# Swaps in a minibinder against a 2OG-Fe dioxygenase family protein

Target, from Paenibacillus mucilaginosus: MVRRHVRPPRAGERLGHQDHQYRILAKPQEAGLPTPEGIHRDGTTFILTFLIERCSIEGGETGIYSLNREPIGRLTLAEPMDCIIGDDRRTMHGVTPVTLRPGAESGYRDVLIAAFTKIPRGND

Starting binder, 86 residues: MIKIKKIVKFNLDDGVEADIYIASDDDDEGPLVIIIKVKPPPKFNGKGDAEELNQSITEDGIFKYIKKFVEKILFALFLDDFYKIR

Predicted structure:
């Protein structure tokens, strides 16, 4: 397994597979956009999204789609440690905007995203 | 046709259990989507400090569990690929 210390390095940990940690902010009258590019693929074998925390937000629903963009399913990662792993070769995904809950002054969605590429090791 | 399988009380190590949902095309190419829900969900201690949570997660917490779980799945896939020559 290849260790990746991607930029920004604040998530570069000594044990290896950390890829990206994201905080998406929601503000009064300004939704946060977890996937501003919309429904997409990342070009790897498996893509993993792992919820760290939701604070004072609504939305942030993950949609999973076929390569023809037909819906397969939808899930909001709602509780800490909820995780979704997708086969990035056969599915696409996107996440709806996050908005503040009524009465909140700020909010966020924190996730860990990791991409895994299957690497043939050669047959011994 | 999409089929859903559910596995309850899957052991993620250290006594942590999860329910796992697997969505697959019928019988030919393996899972399209895997959803994992840890039981019980861990509590954030109410501080709201995501930076502190992220540090705990990357060293001793959530990333450690995800890494082990994903390695178990990838090992099964690699083991299958790795030993096809037998």
């Amino acid at each position: 397994m290849v260790r990746r210390h991607v930029r920004p390095p604040r998530a570069g940990e000594r044990l290896g597979h950390q890829d990206h940690q994201y905080r998406i902010l929601a503000k009064p009258q300004e939704a946060g956009l977890p996937t501003p590019e919309g429904i997409h693929r990342d070009g790897t074998t498996f893509i993993l999204t792992f919820l760290i925390e939701r604070c004072s937000i609504e939305g942030g629903e993950t949609g999973i789609y076929s390569l023809n963009r037909e819906p397969i399913g939808r899930l909001t990662l709602a509780e800490p440690m909820d995780c979704i792993i997708g086969d990035d070769r056969r599915t696409m995904h996107g996440v709806t905007p996050v908005t503040l809950r009524p009465g909140a002054e700020s909010g966020y969605r924190d996730v860990l995203i990791a991409a895994f590429t299957k690497i043939p090791r050669g047959n011994d | 046709m999409i089929k859903i399988k559910k596995i309850v009380k899957f052991n993620l190590d250290d006594g942590v259990e999860a329910d796992i949902y697997i969505a697959s095309d019928d019988d030919d190419e393996g899972p399209l989507v895997i959803i994992i829900k840890v039981k019980p969900p861990p509590k954030f201690n109410g501080k709201g400090d995501a930076e502190e949570l992220n540090q705990s997660i990357t060293e001793d917490g959530i990333f450690k569990y995800i890494k082990k779980f994903v390695e178990k799945i990838l090992f099964a896939l690699f083991l299958d690929d790795f030993y096809k020559i037998r």

The site is a largely hydrophobic stretch of target strands and nearby loops. Binder strand 3 pairs with target C83, I85 and D87, while binder helix 2 lies over target F46, F50 and F116. Every structure and effect on binding here comes from computation, with no experiment behind it.

Each candidate is compared with the parent sequence, the best design up to that point. Swapped positions always belong to the binder.

## Helix 1 and the surrounding structure

Q: In helix 1, E51 grazes target R23 and N54 rests on target Q21. Does swapping E to K at position 51 and N to F at position 54 cost affinity?

A: No, predicted affinity is preserved, and the parent stays. K51 finds no steady partner. F54 meets target F50, I52 and M81, suitable company for an aromatic ring, yet the pair brings no net gain.

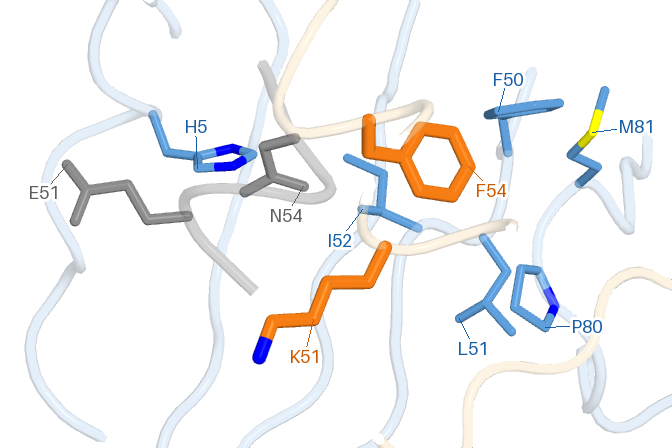
N to F at position 54 and E to K at position 51 near target F50, I52 and M81, with old side chains gray, new ones orange and target residues blue. Each close-up shows one of several predicted models, with close polar atoms joined by dashes; a bond that most other predictions lack is treated as absent in the text.

Q: Strand residue I36 pairs with target C83, loop residue G48 brushes target E53, helix residue I62 touches target M81, and binder I85 is free. Do I to L at position 36, G to S at 48, I to V at 62 and I to T at 85 tighten binding?

A: No; predicted binding is weaker. L36 keeps the pairing, but S48, V62 and T85 hold nothing, and the binder shifts. The shorter V62 may no longer reach target M81, though no swap is isolated.

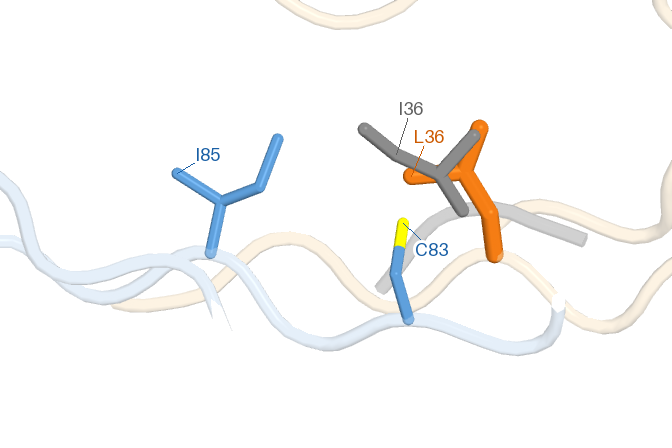
I to L at position 36 beside target C83 and I85.

Q: Neither loop residue G46 nor helix 2 residue F75 has a lasting target contact. With G to Q at position 46 and F to K at 75, would binding remain the same?

A: Yes, it is predicted to stay about level. The pose moves, but neither new side chain engages the target.

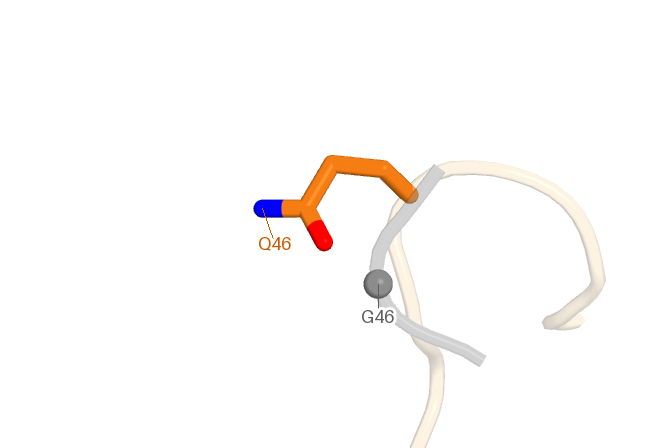
G to Q at position 46, with no target residue close enough to draw.

Q: Binder N54 lies against target Q21. Does N to F at position 54, on its own, lose affinity?

A: No, computed affinity holds. In a shifted pose, F54 has no stable contact, while binder F44 and I66 pick up target M81. The ring alone is not enough here.

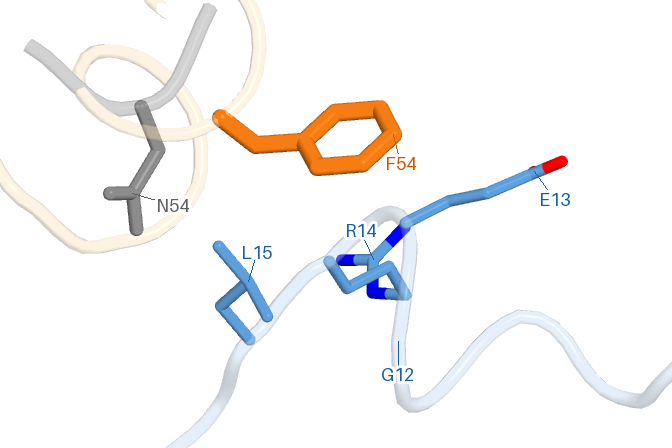
N to F at position 54, shown with target E13, R14 and L15.

Q: L53 in helix 1 only skims target I52. Does L to I at position 53 bind more tightly than the parent sequence?

A: No, modelled binding is essentially unchanged. I53 loses a contact that was probably too faint to matter.

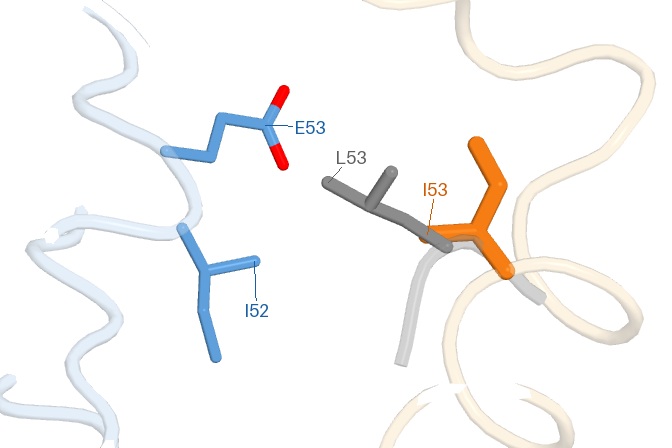
L to I at position 53 near target I52 and E53.

Q: Loop residue E59 has no steady partner on the target. If E to I at position 59 were the only difference, would binding remain the same?

A: Yes, by prediction. I59 reaches target I52, but this hydrophobic contact apparently adds little.

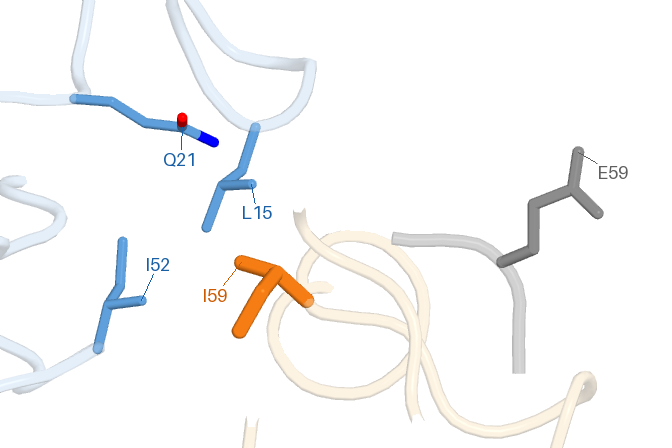
E to I at position 59 with target L15, Q21 and I52.

Q: Does shortening that same unengaged residue, E to D at position 59, cost affinity?

A: No, affinity is expected to hold. D59 is also unengaged, and binder I66 gains target M81. The position seems tolerant, and the starting binder remains the parent.

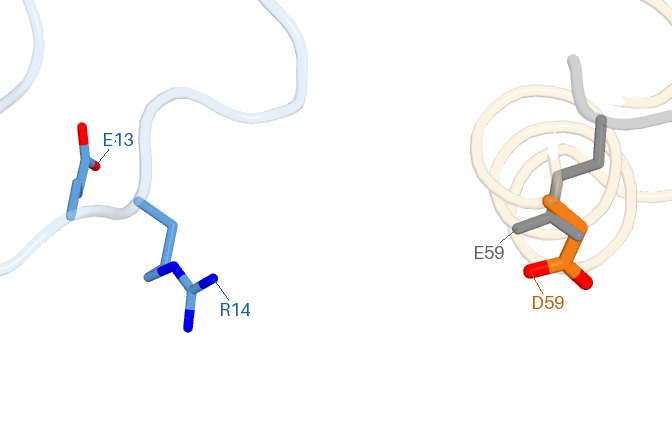
E to D at position 59 with target E13 and R14.

Q: Strand residue K37 forms a salt bridge with target D82, L53 skims target I52, N54 touches target Q21, and E59 is free. Do K to E at position 37, L to M at 53, N to F at 54 and E to G at 59 tighten binding?

A: Yes, predicted binding is tighter, and this candidate becomes the parent sequence. The binder resettles with M53 on target I52, P80 and M81, and F54 on target F50, M81 and L112. Binder K47 and G48 gain backbone hydrogen bonds to target R23 and Q21, while G59 stays free.

Flexible methionine and a broad ring plausibly fill this hydrophobic patch together. That may outweigh placing E37 beside the like charge of target D82 and losing the salt bridge from binder D25 to target R90. No single swap can take the credit.

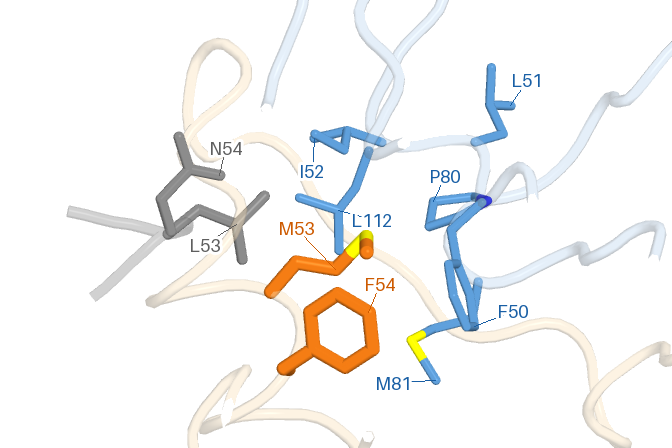
N to F at position 54 and L to M at position 53 among target F50, I52, P80, M81 and L112.

## Helix 2 and the loops

Q: Binder G46 and F75 still lack firm contacts. With G to Q at position 46 and F to K at 75 on this parent, would binding remain the same?

A: No, it is predicted to decrease. Neither new residue engages, but the binder moves and its K47 and G48 lose their bonds to target R23 and Q21. The starting binder lacked those bonds, which may explain its tolerance of this pair.

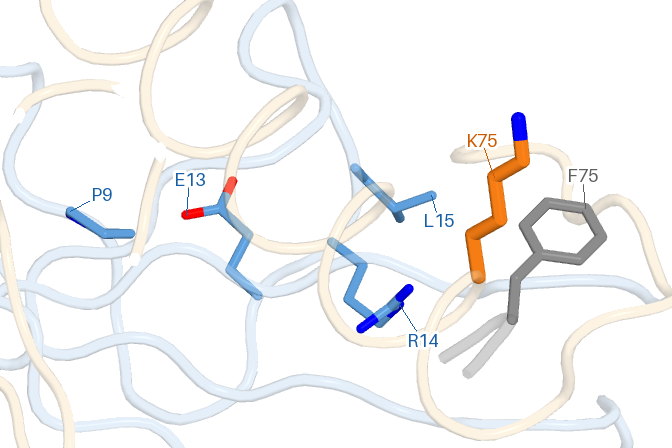
F to K at position 75 near target E13, R14 and L15.

Q: In helix 2, K67 now has no steady contact, and V70 sits on target L48 and F116. Do K to M at position 67 and V to I at 70 lose affinity?

A: Yes, predicted affinity falls. M67 takes up target F116, and I70 lies on target L48 and I85. The pose shifts and binder K47 and G48 lose their hydrogen bonds, perhaps costing more than the new packing returns.

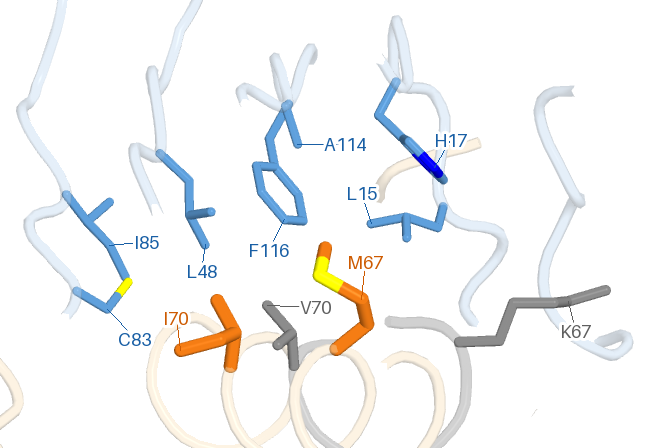
V to I at position 70 and K to M at position 67 with target L48, I85 and F116.

Q: Loop residue D49 brushes target Q21 and I52, F54 covers target F50, M81 and L112, V70 meets target L48 and F116, and loop residue Y83 is free. Do D to N at position 49, F to A at 54, V to S at 70 and Y to R at 83 tighten binding?

A: No; computed binding is far weaker. A54 only grazes target Q21 and I52, and the other three hold nothing. Stripping hydrophobic bulk from both helices is the likely cause, although the four effects cannot be separated.

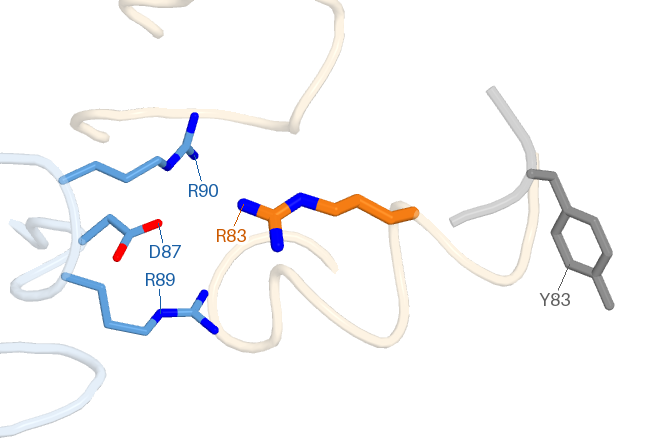
Y to R at position 83 near target D87, R89 and R90.

Q: Q55 in helix 1 and K67 in helix 2 have no lasting contacts. With Q to E at position 55 and K to M at 67, would binding remain the same?

A: No, the prediction is a decrease. E55 stays free and M67 lodges on target F50 and F116, while binder K47 and G48 again lose their hydrogen bonds. Both candidates with M67 shift this way, suggesting that it pulls the binder out of position, though it is never tested alone.

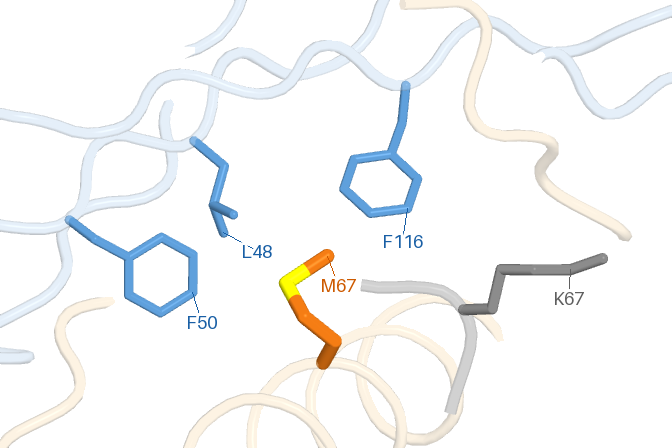
K to M at position 67 beside target L48, F50 and F116.

## Strand 3, the helices and the flanking loops

Q: V33 in strand 3 nestles against target I64 and I84. Does V to L at position 33 lose affinity?

A: Yes, modelled affinity drops. L33 keeps both partners, but the pose moves, and binder I34, F44 and K47 lose contacts with target I85, P80 and R23, respectively. Valine, smaller and well suited to strands, probably fits better.

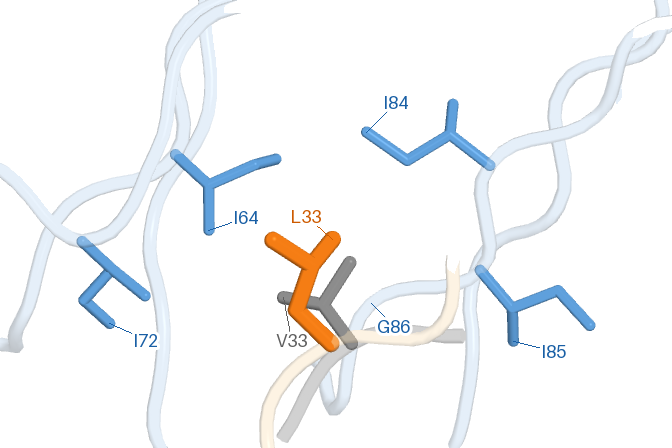
V to L at position 33 beside target I64 and I84.

Q: Strand residue I35 touches target L75 and I84, while Y83 is free. Do I to L at position 35 and Y to V at 83 tighten binding?

A: Yes, tighter binding is predicted, making this the new parent sequence. L35 keeps only target L75, V83 meets target L15, and binder F69 gains target L48 and C83. Better seating of helix 2 may offset the hydrogen bonds lost to target R23 and E53. Which swap is responsible is unresolved.

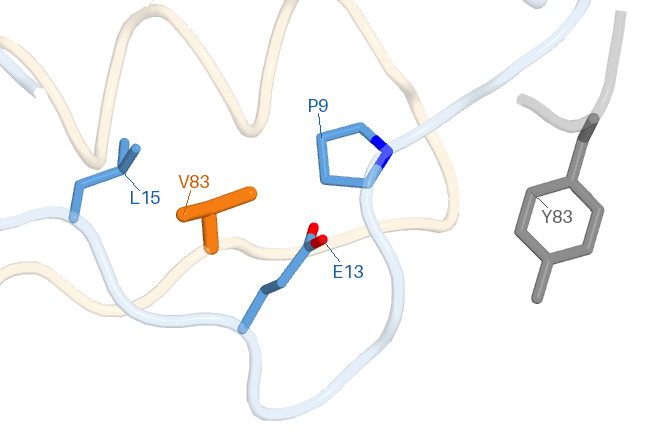
Y to V at position 83 near target P9, E13 and L15.

Q: L74 in helix 2 rests on target F46. If L to I at position 74 were the only difference, would binding remain the same?

A: Yes, it is expected to stay much the same, so the parent stands. I74 adds target L15 and F116, but binder I36 and I66 lose packing against target I85 and F50. The changes seem to cancel.

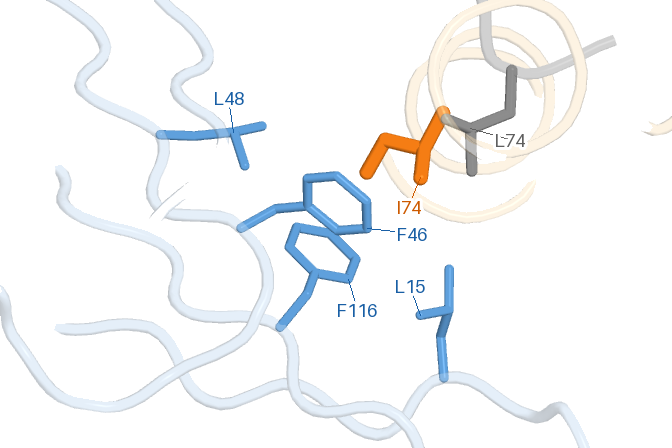
L to I at position 74 among target L15, F46 and F116.

Q: The backbone of loop residue P31 hydrogen-bonds to target R90, and F54 covers target F50, M81 and L112. Do P to V at position 31 and F to L at 54 cost affinity?

A: Yes, predicted affinity falls sharply. V31 hardly reaches target D87, and the loop loses its backbone bonds to target R90, despite a new salt bridge there from binder D28. L54 merely brushes target Q21 and I52. Losing proline's rigidity, the ring's breadth, or both could be responsible.

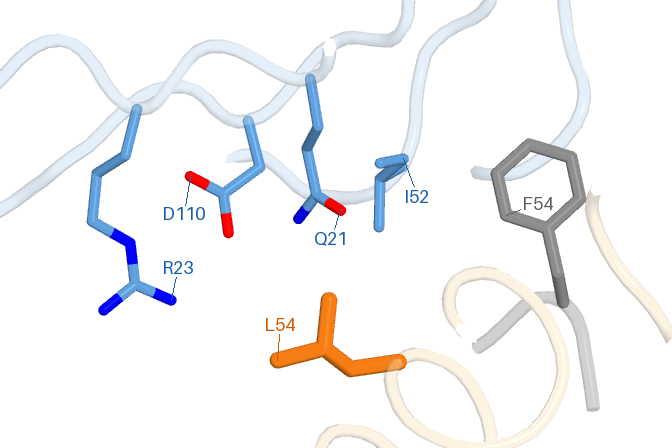
F to L at position 54 with target Q21, R23 and I52.

Q: In this parent, V70 touches target F116. Does V to I at position 70 alone bind more tightly?

A: Yes, it is predicted to, and it becomes the parent sequence. I70 spans target L48 and F116, its extra carbon probably filling a gap, and binder G48 regains its bond to target E53. The earlier loss with I70 may reflect the accompanying M67 or the different parent.

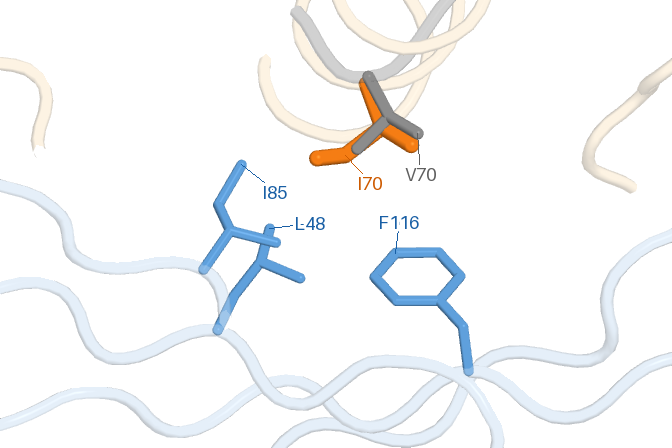
V to I at position 70 beside target L48, I85 and F116.

Q: In the loops, E29 grazes target R90 and G30 hydrogen-bonds to it, F44 lies on target I52 and P80, and K84 skims target R14 and L15. With E to G at position 29, G to I at 30, F to K at 44 and K to D at 84, would binding remain the same?

A: No, computed binding decreases, and the parent is kept. G29 is free, I30 leans on target R90 without the hydrogen bond, K44 trades target I52 for E53, and D84 barely reaches target R4. The lost bond and aromatic packing are plausible causes, neither isolated.

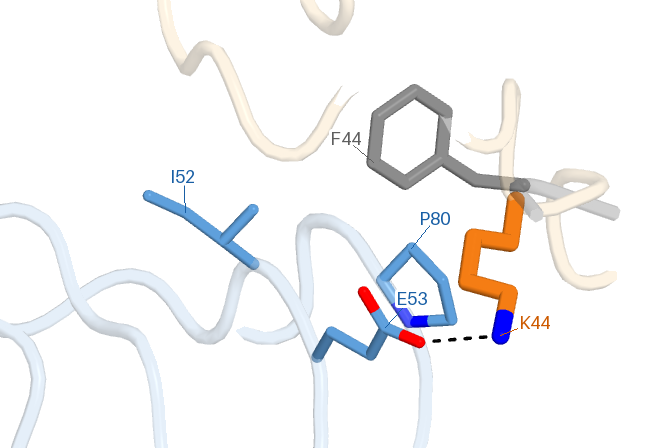
F to K at position 44 near target I52, E53 and P80.

## The whole interface

The best design carries L35, E37, M53, F54, G59, I70 and V83. It is predicted to bind far better than the starting binder, with a confidently modelled interface.

Its sequence: MIKIKKIVKFNLDDGVEADIYIASDDDDEGPLVILIEVKPPPKFNGKGDAEEMFQSITGDGIFKYIKKFIEKILFALFLDDFVKIR

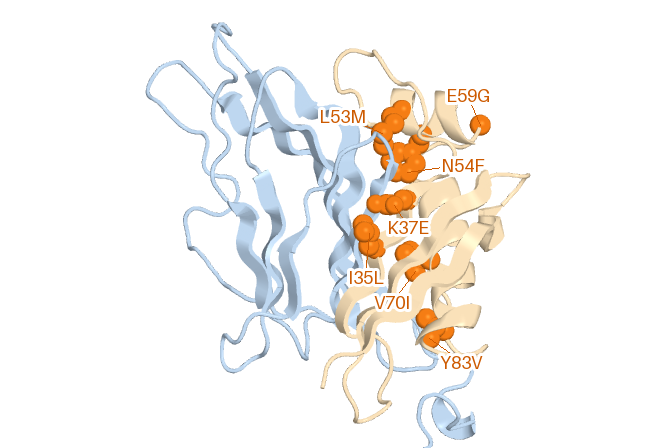
The final complex, with the target pale blue, the binder pale orange and side chains that differ from the start as orange spheres.

The predictions favor a binder whose L32, I34 and I36 pair backbone to backbone with target D87, I85 and C83, with a compact valine at 33. They favor keeping binder G30 and P31 at target R90, and a loop with aromatic F44 that offers backbone bonds to target Q21, R23 and E53.

Helix 1 does best with methionine at 53 and phenylalanine at 54 together, covering the patch around target F50, I52 and M81. Helix 2 wants hydrophobic side chains over target F46, L48 and F116, notably binder F69 and I70, with either leucine or isoleucine at 74.

Leucine at 33 is best avoided. So, less certainly because they come with other swaps, are methionine at 67, smaller side chains at 54 and serine at 70. An added hydrophobic contact appears useful only when the rest of the binder stays well seated.